Researcher: The target is a DUF2225 domain-containing protein from Thermohalobacteraceae. Its site is mostly helical, mixing aromatic and aliphatic side chains with charged ones.

The target sequence is: MSKLYDKKVECPICGNEFTTKKVLSSKLRVEKRDTDFMTYYKTENPIKYDVFVCSECGYSAMEKNFNKIRPEWKEIIKDKITTRWKKRDYSGVRSTEQAIECYKLALYCGELLGLSSYHIANICLRLTWLYRILESEEETKFMRFSLEKYKDFYYNGTFTQDTSNDATIAYLIGELHRRLGEYQEAITWFSNAISSPQIKNNLRLEKMTREQWRVAKESAKKS

The starting minibinder, 64 residues long, is: GRDLSFIKNFMKKNSPSSAKDVFEVLIEIIKIIFGKHPVNMEVIAILRKGIREGMTQEEVIAEL

Folding the sequences together gives this model.
């Protein structure tokens, strides 16, 4: 489809200039959203292109974080990645499998560079969604990684205007537990979401939470 | 030798209840970043042993 464009990117680590595909925002056609916030598109899915990979040094990160570097990261990337980096070309149209490779690179870089559990959880959730598209059992593996990182963020992290709020994270933890068949845990976390003062600011989230809570209670009775 | 501190740190940051899953993800990441170099295959072999024998992360770290 001709709904992609080339975005020019400069690597903040090494200065290399490269291109990456992006989906034209005016051409996005949302079909529906899943209960864990995965968006289905009628056309090319833009999440396939949200990881930038520097072809020269191997630095990989989600677009929103790509330019938010610390100076000491330059030496870390050089020593731990670039010295053994095998050149890969992610500048073209990406298959779902190639997008998964990009997110795994972003996961590795994020852990190496000490990104917050919130950012790591988001990467793992994106991997969960891509594996869902492939109908792969790997979905469950990354769902569990994402779940554990969101719980770490909930207990130990700092909610800011740049993160989802506590009600949203508690809801998502509950929904991931439910998808993993852990219904009692899901019920607890949906209760945490409803009890948050932030729920009153998001009627759609409250409605979703109460519905998924009801689904989890019914599933717990049948298991 | 080898500087394996990052691989060990990656294991420490991830849940013990998913040790096999952590080993599998690391094998895949090592292949993506570092290719099929013989030194990387030694690390991969130890991770595969961990999967095959149900080793803990601590046991695998001890062999690295």

Does the first candidate, S17V, bind more tightly or more loosely than the start?

Modeller: Far more tightly, by prediction. All structures and outcomes here are computed, with no experiment behind them. The binder's loop residue Ser17 has no steady target contact, whereas valine rests against target Arg144, Phe145 and Glu148, probably burying nonpolar surface that serine leaves open. This candidate becomes the template, the best design so far, on which further substitutions are made.

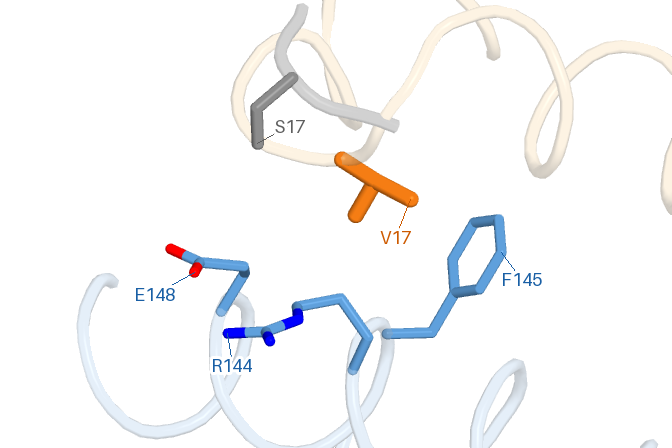
S17V by target Arg144, Phe145 and Glu148, with the old binder laid onto the new pose, the old side chain gray, the new one orange and target residues blue. Here and below, any dashes link polar atoms that lie close in one sampled model; some don't hold up in repeat predictions, and the text doesn't count them.

Researcher: Briefly, F6E and binding?

Modeller: A predicted improvement. In the binder's first helix, Phe6 lies against target Tyr108, Glu111 and Leu112. Glutamate instead forms salt bridges with target Lys80 and Arg84, while binder Phe10 gains target Leu107 and Tyr108. Charge pairing and repacking seem to outweigh the lost ring. The template takes F6E.

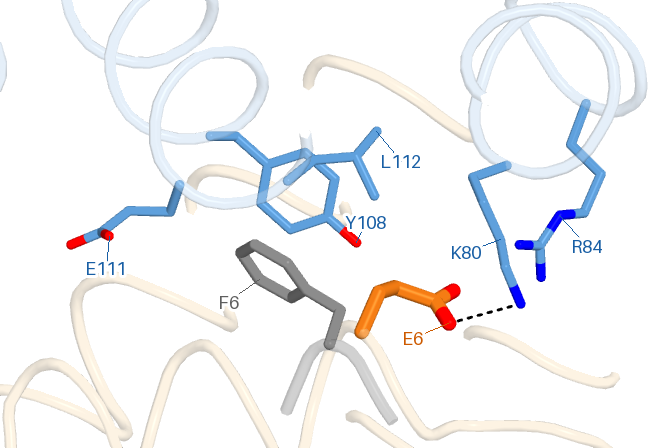
F6E with target Lys80, Arg84, Tyr108, Glu111 and Leu112.

Researcher: Does I33A+Q57H bring about stronger binding?

Modeller: Yes, stronger binding is predicted, and both carry forward. In the binder's second helix, Ala33 trades isoleucine's contacts with target Ile81, Leu105 and Tyr108 for Trp85, keeping a backbone hydrogen bond to Lys86. Binder Phe34 gains target Ile81, Trp85 and Tyr108, perhaps because alanine leaves room. Position 57, in the fourth helix, has no steady contact before or after, though neither substitution is tested alone.

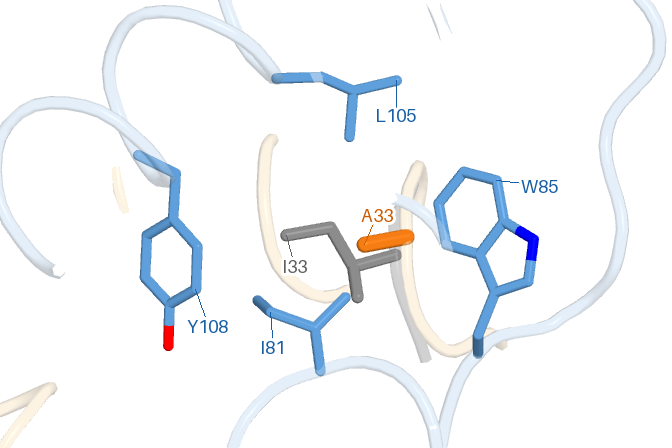
I33A with target Ile81, Trp85, Leu105 and Tyr108.

Researcher: Does V22W make a better or a worse binder?

Modeller: A far worse one, as modelled. Both side chains reach target Phe145 from the second helix, but with tryptophan, binder Ile7, Phe10 and Pro16 lose target Tyr108, Leu107 and Glu148, respectively. The bulky ring may wedge the surfaces apart. Val22 stays.

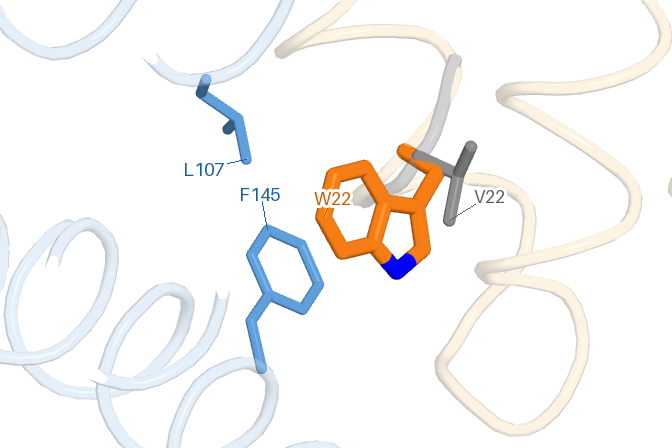
V22W with target Leu107 and Phe145.

Researcher: Does M11I+N40M leave binding intact?

Modeller: Yes, and predicted binding improves. In the binder's third helix, Asn40 hydrogen-bonds to target Arg84. Methionine packs against that arginine instead, joined by binder His37, which plausibly suits arginine's long carbon stem. Position 11, in the first helix, has no steady target contact either way. Credit belongs to the pair, and both enter the template.

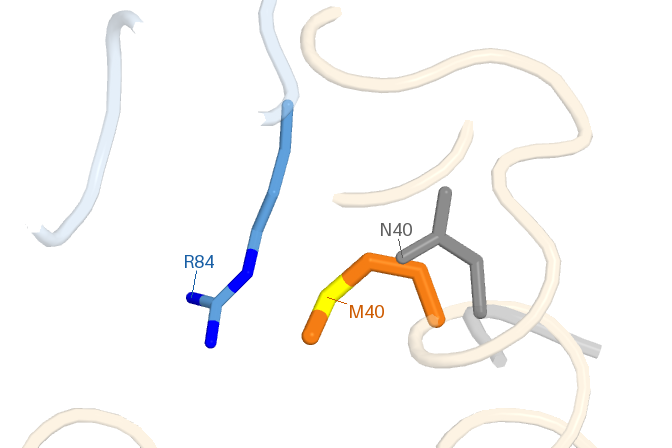
N40M with target Arg84.

Researcher: Is binding tighter or looser with H37W?

Modeller: Much looser, in the prediction. The binder's loop residue His37 leans on target Arg84, but tryptophan finds no steady partner. The binder shifts, and its Lys31 loses a backbone hydrogen bond to target Arg88. The larger ring probably does not fit, and the template keeps His37.

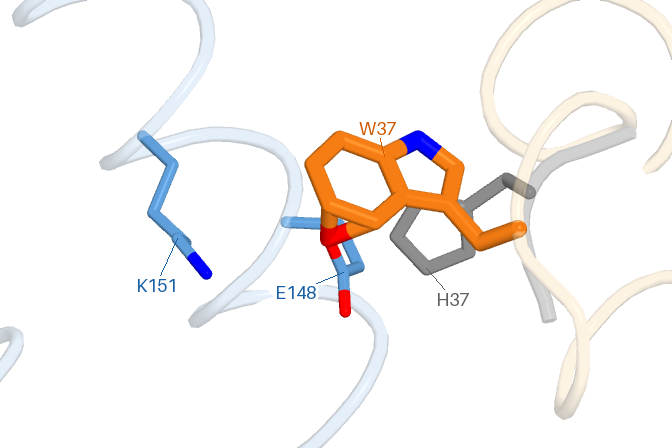
H37W with target Glu148 and Lys151, the old binder laid onto the new pose.

Researcher: What does F10L+N14E do to binding?

Modeller: It is predicted to impair it. In the binder's first helix, Leu10 retains target Tyr108 and Glu111 but loses Leu107. Binder Asn14 hydrogen-bonds to Glu111 and touches target Phe145; glutamate gives up both and puts negative charge near Glu111, despite gaining a salt bridge to target Lys149. Reduced packing, repulsion or both could be responsible. Neither is kept.

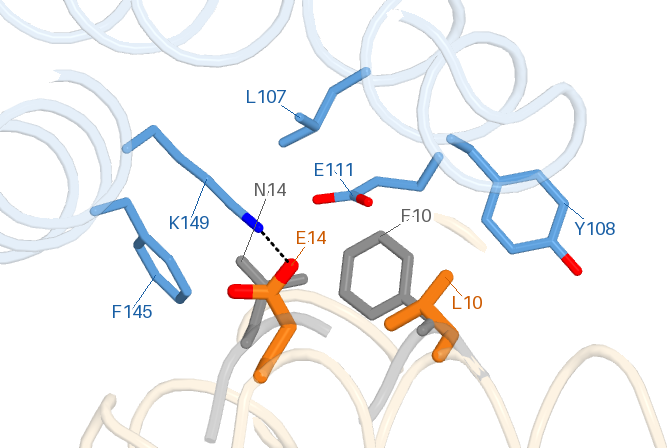
F10L+N14E with target Leu107, Tyr108, Glu111, Phe145 and Lys149.

Researcher: Does I32E strengthen binding?

Modeller: No, computed binding weakens. Ile32, in the binder's second helix, nestles against target Glu101, Lys104 and Leu105. Glutamate keeps those contacts and the backbone hydrogen bond to target Arg88, but its charge sits near Glu101 and is probably repelled. Isoleucine stays.

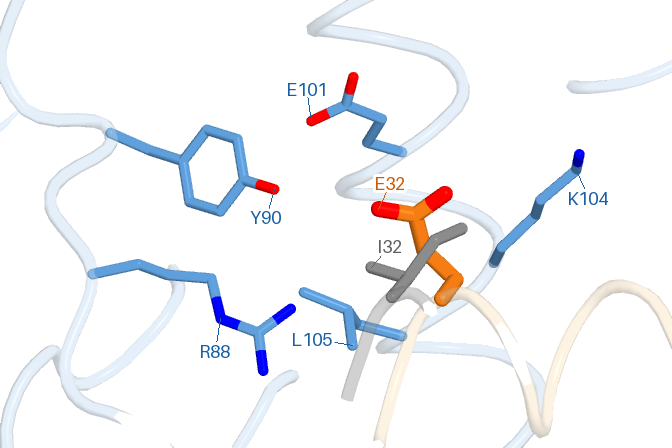
I32E with target Arg88, Glu101, Lys104 and Leu105.

Researcher: Is the N14Q candidate a better or a worse binder?

Modeller: Neither; it is predicted to be comparable. Like asparagine, glutamine hydrogen-bonds to target Glu111 and touches Phe145, so either neutral amide appears to serve. The template is unchanged.

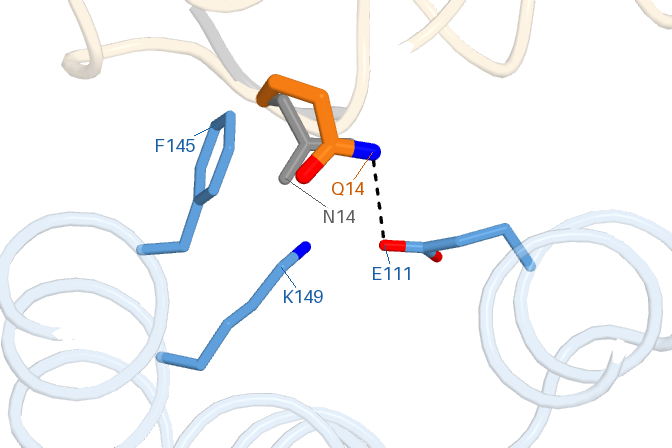
N14Q with target Glu111, Phe145 and Lys149.

Researcher: Is binding preserved with I29T?

Modeller: Yes, essentially untouched in the model. Threonine meets target Lys104 and Tyr108 from the binder's second helix, as isoleucine does, suggesting that a smaller branched residue suffices. The template retains Ile29.

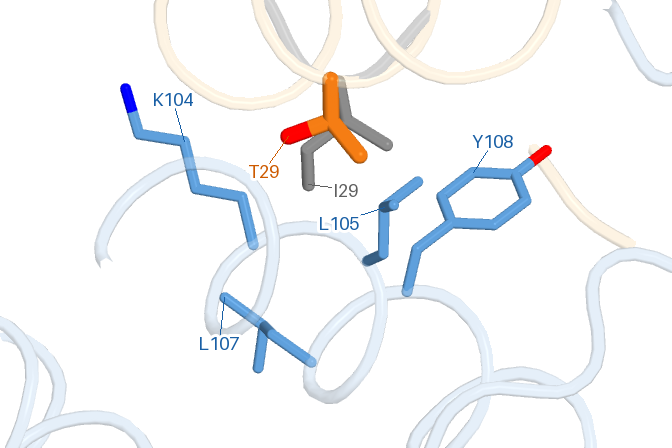
I29T with target Lys104, Leu105, Leu107 and Tyr108.

Researcher: Does I7F+V25L tighten or loosen binding?

Modeller: Neither; it is expected to bind about as well. Binder position 7, in the first helix, contacts target Tyr108 either way. In the second helix, Leu25 keeps valine's contacts with target Phe142 and Phe145 and exchanges Lys141 for Lys104. Packing seems rearranged without net benefit, and the pair is not adopted.

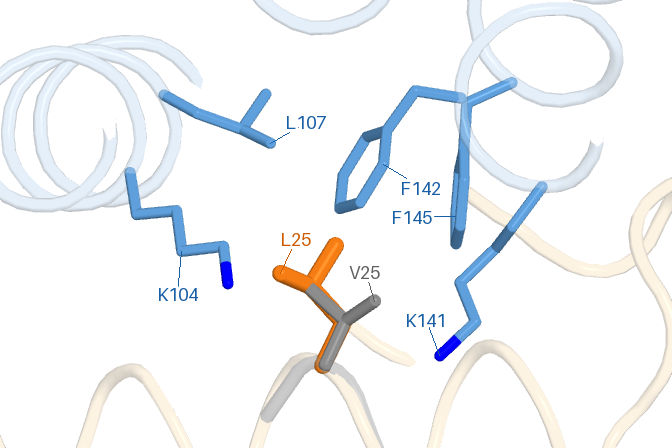
V25L with target Lys104, Lys141, Phe142 and Phe145.

Researcher: In short, K13R+H37E and binding?

Modeller: No appreciable predicted effect. In the binder's first helix, Arg13 replaces lysine's hydrogen bond to the target's Glu111 backbone with one to the Leu115 backbone, and forms a salt bridge with Glu111, but sits near positive target Lys149. Binder Glu37 keeps histidine's contact with target Arg84 and adds a salt bridge, while binder Glu6 loses its own to that arginine. These trades may cancel. The template stands.

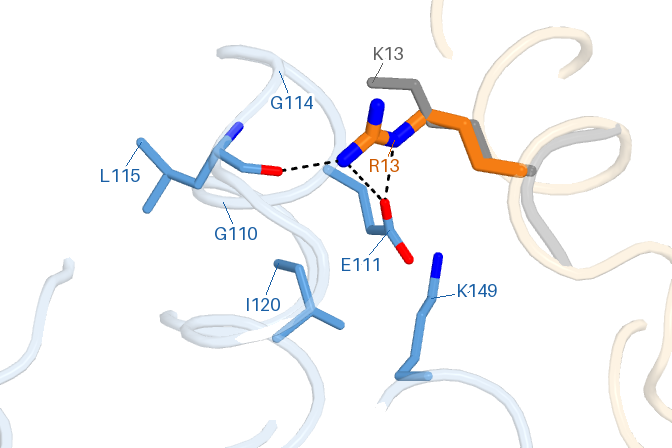
K13R with target Glu111, Gly114, Leu115 and Lys149.

Researcher: Does stronger binding result from N14Q+A33E?

Modeller: No, predicted binding is far weaker, and the pair is dropped. The binder cannot be placed reliably, so its new contacts are unknown. Since N14Q alone changes little, A33E is the likely cause. Alanine sits against target Trp85, where a longer, charged side chain may not fit.

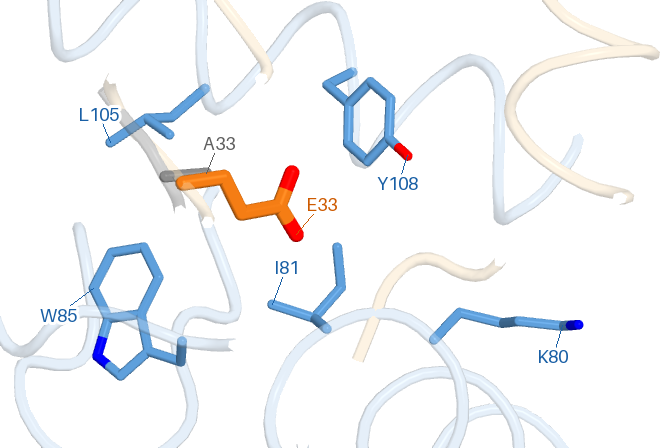
A33E with target Ile81, Trp85, Leu105 and Tyr108, the candidate laid onto the template's pose.

Researcher: Does F10D give a better or a worse binder?

Modeller: A much worse one, by prediction. Phenylalanine covers target Leu107, Tyr108 and Glu111, while aspartate holds no steady contact, and binder Glu6 loses its salt bridges too. A short acid seems ill suited to a largely nonpolar patch beside a glutamate. Phe10 stays.

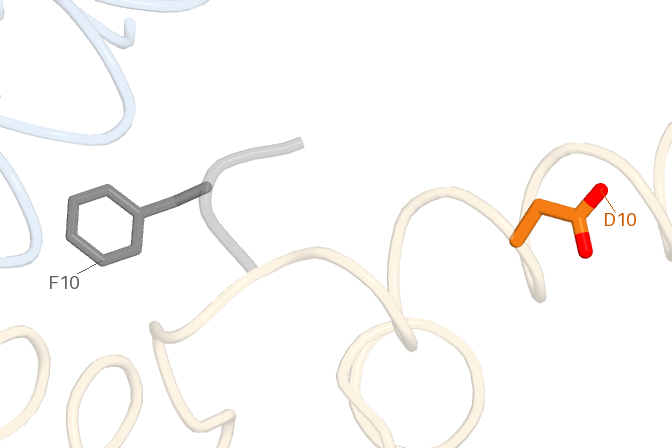
F10D, the old binder laid onto the new pose, with no target residue near enough to draw.

Researcher: Does S5E+V25Y leave binding intact?

Modeller: Yes, modelled binding is about the same. In the binder's first helix, Ser5 only grazes target Lys80, and glutamate has no steady contact. Binder Tyr25 keeps target Phe142, trades Lys141 and Phe145 for Lys104 and Leu107, and hydrogen-bonds to the target backbone at Lys104 and Tyr108. The gains may just offset the losses. Neither substitution carries forward.

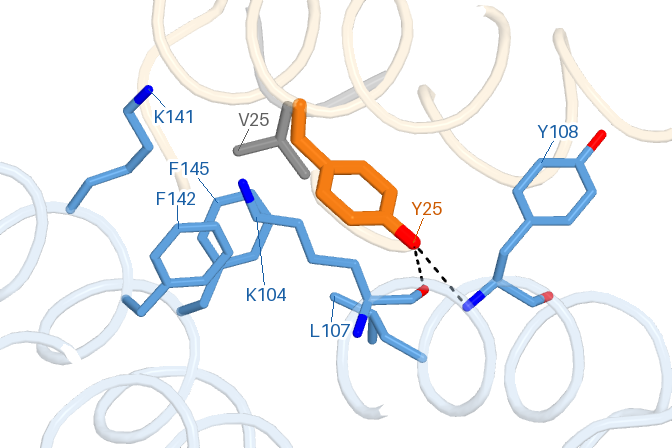
V25Y with target Lys104, Leu107, Tyr108, Lys141, Phe142 and Phe145.

Researcher: Which design ranks best overall?

Modeller: The one carrying F6E+M11I+S17V+I33A+N40M+Q57H. It is predicted to bind far better than the start, with a confidently modelled interface.

Its sequence is: GRDLSEIKNFIKKNSPVSAKDVFEVLIEIIKIAFGKHPVMMEVIAILRKGIREGMTHEEVIAEL

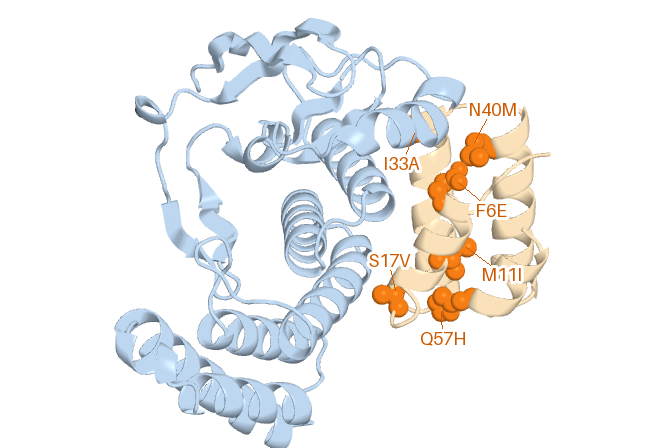
The final complex, with the target pale blue, the binder pale orange and side chains that differ from the start as orange spheres.

Researcher: What does this target want from a binder?

Modeller: The predictions favor nonpolar side chains sized to fit: binder Val17 and Val22 against target Phe145, Phe10 on target Leu107 and Tyr108, and Ile32 on target Leu105. They also favor a small residue at binder position 33, against target Trp85, with Phe34 packing alongside.

Among polar contacts, they favor binder Glu6 pairing with target Lys80 and Arg84, and a neutral amide at binder position 14 facing target Glu111. Binder His37 and Met40 also cover Arg84, while positions 25 and 29 appear more tolerant of change.

They argue against tryptophan at binder positions 22 and 37, and against acids at 10, 32, probably 33 and possibly 14. Added charge seems to help where it meets an opposite charge without approaching a like one or displacing an existing partner.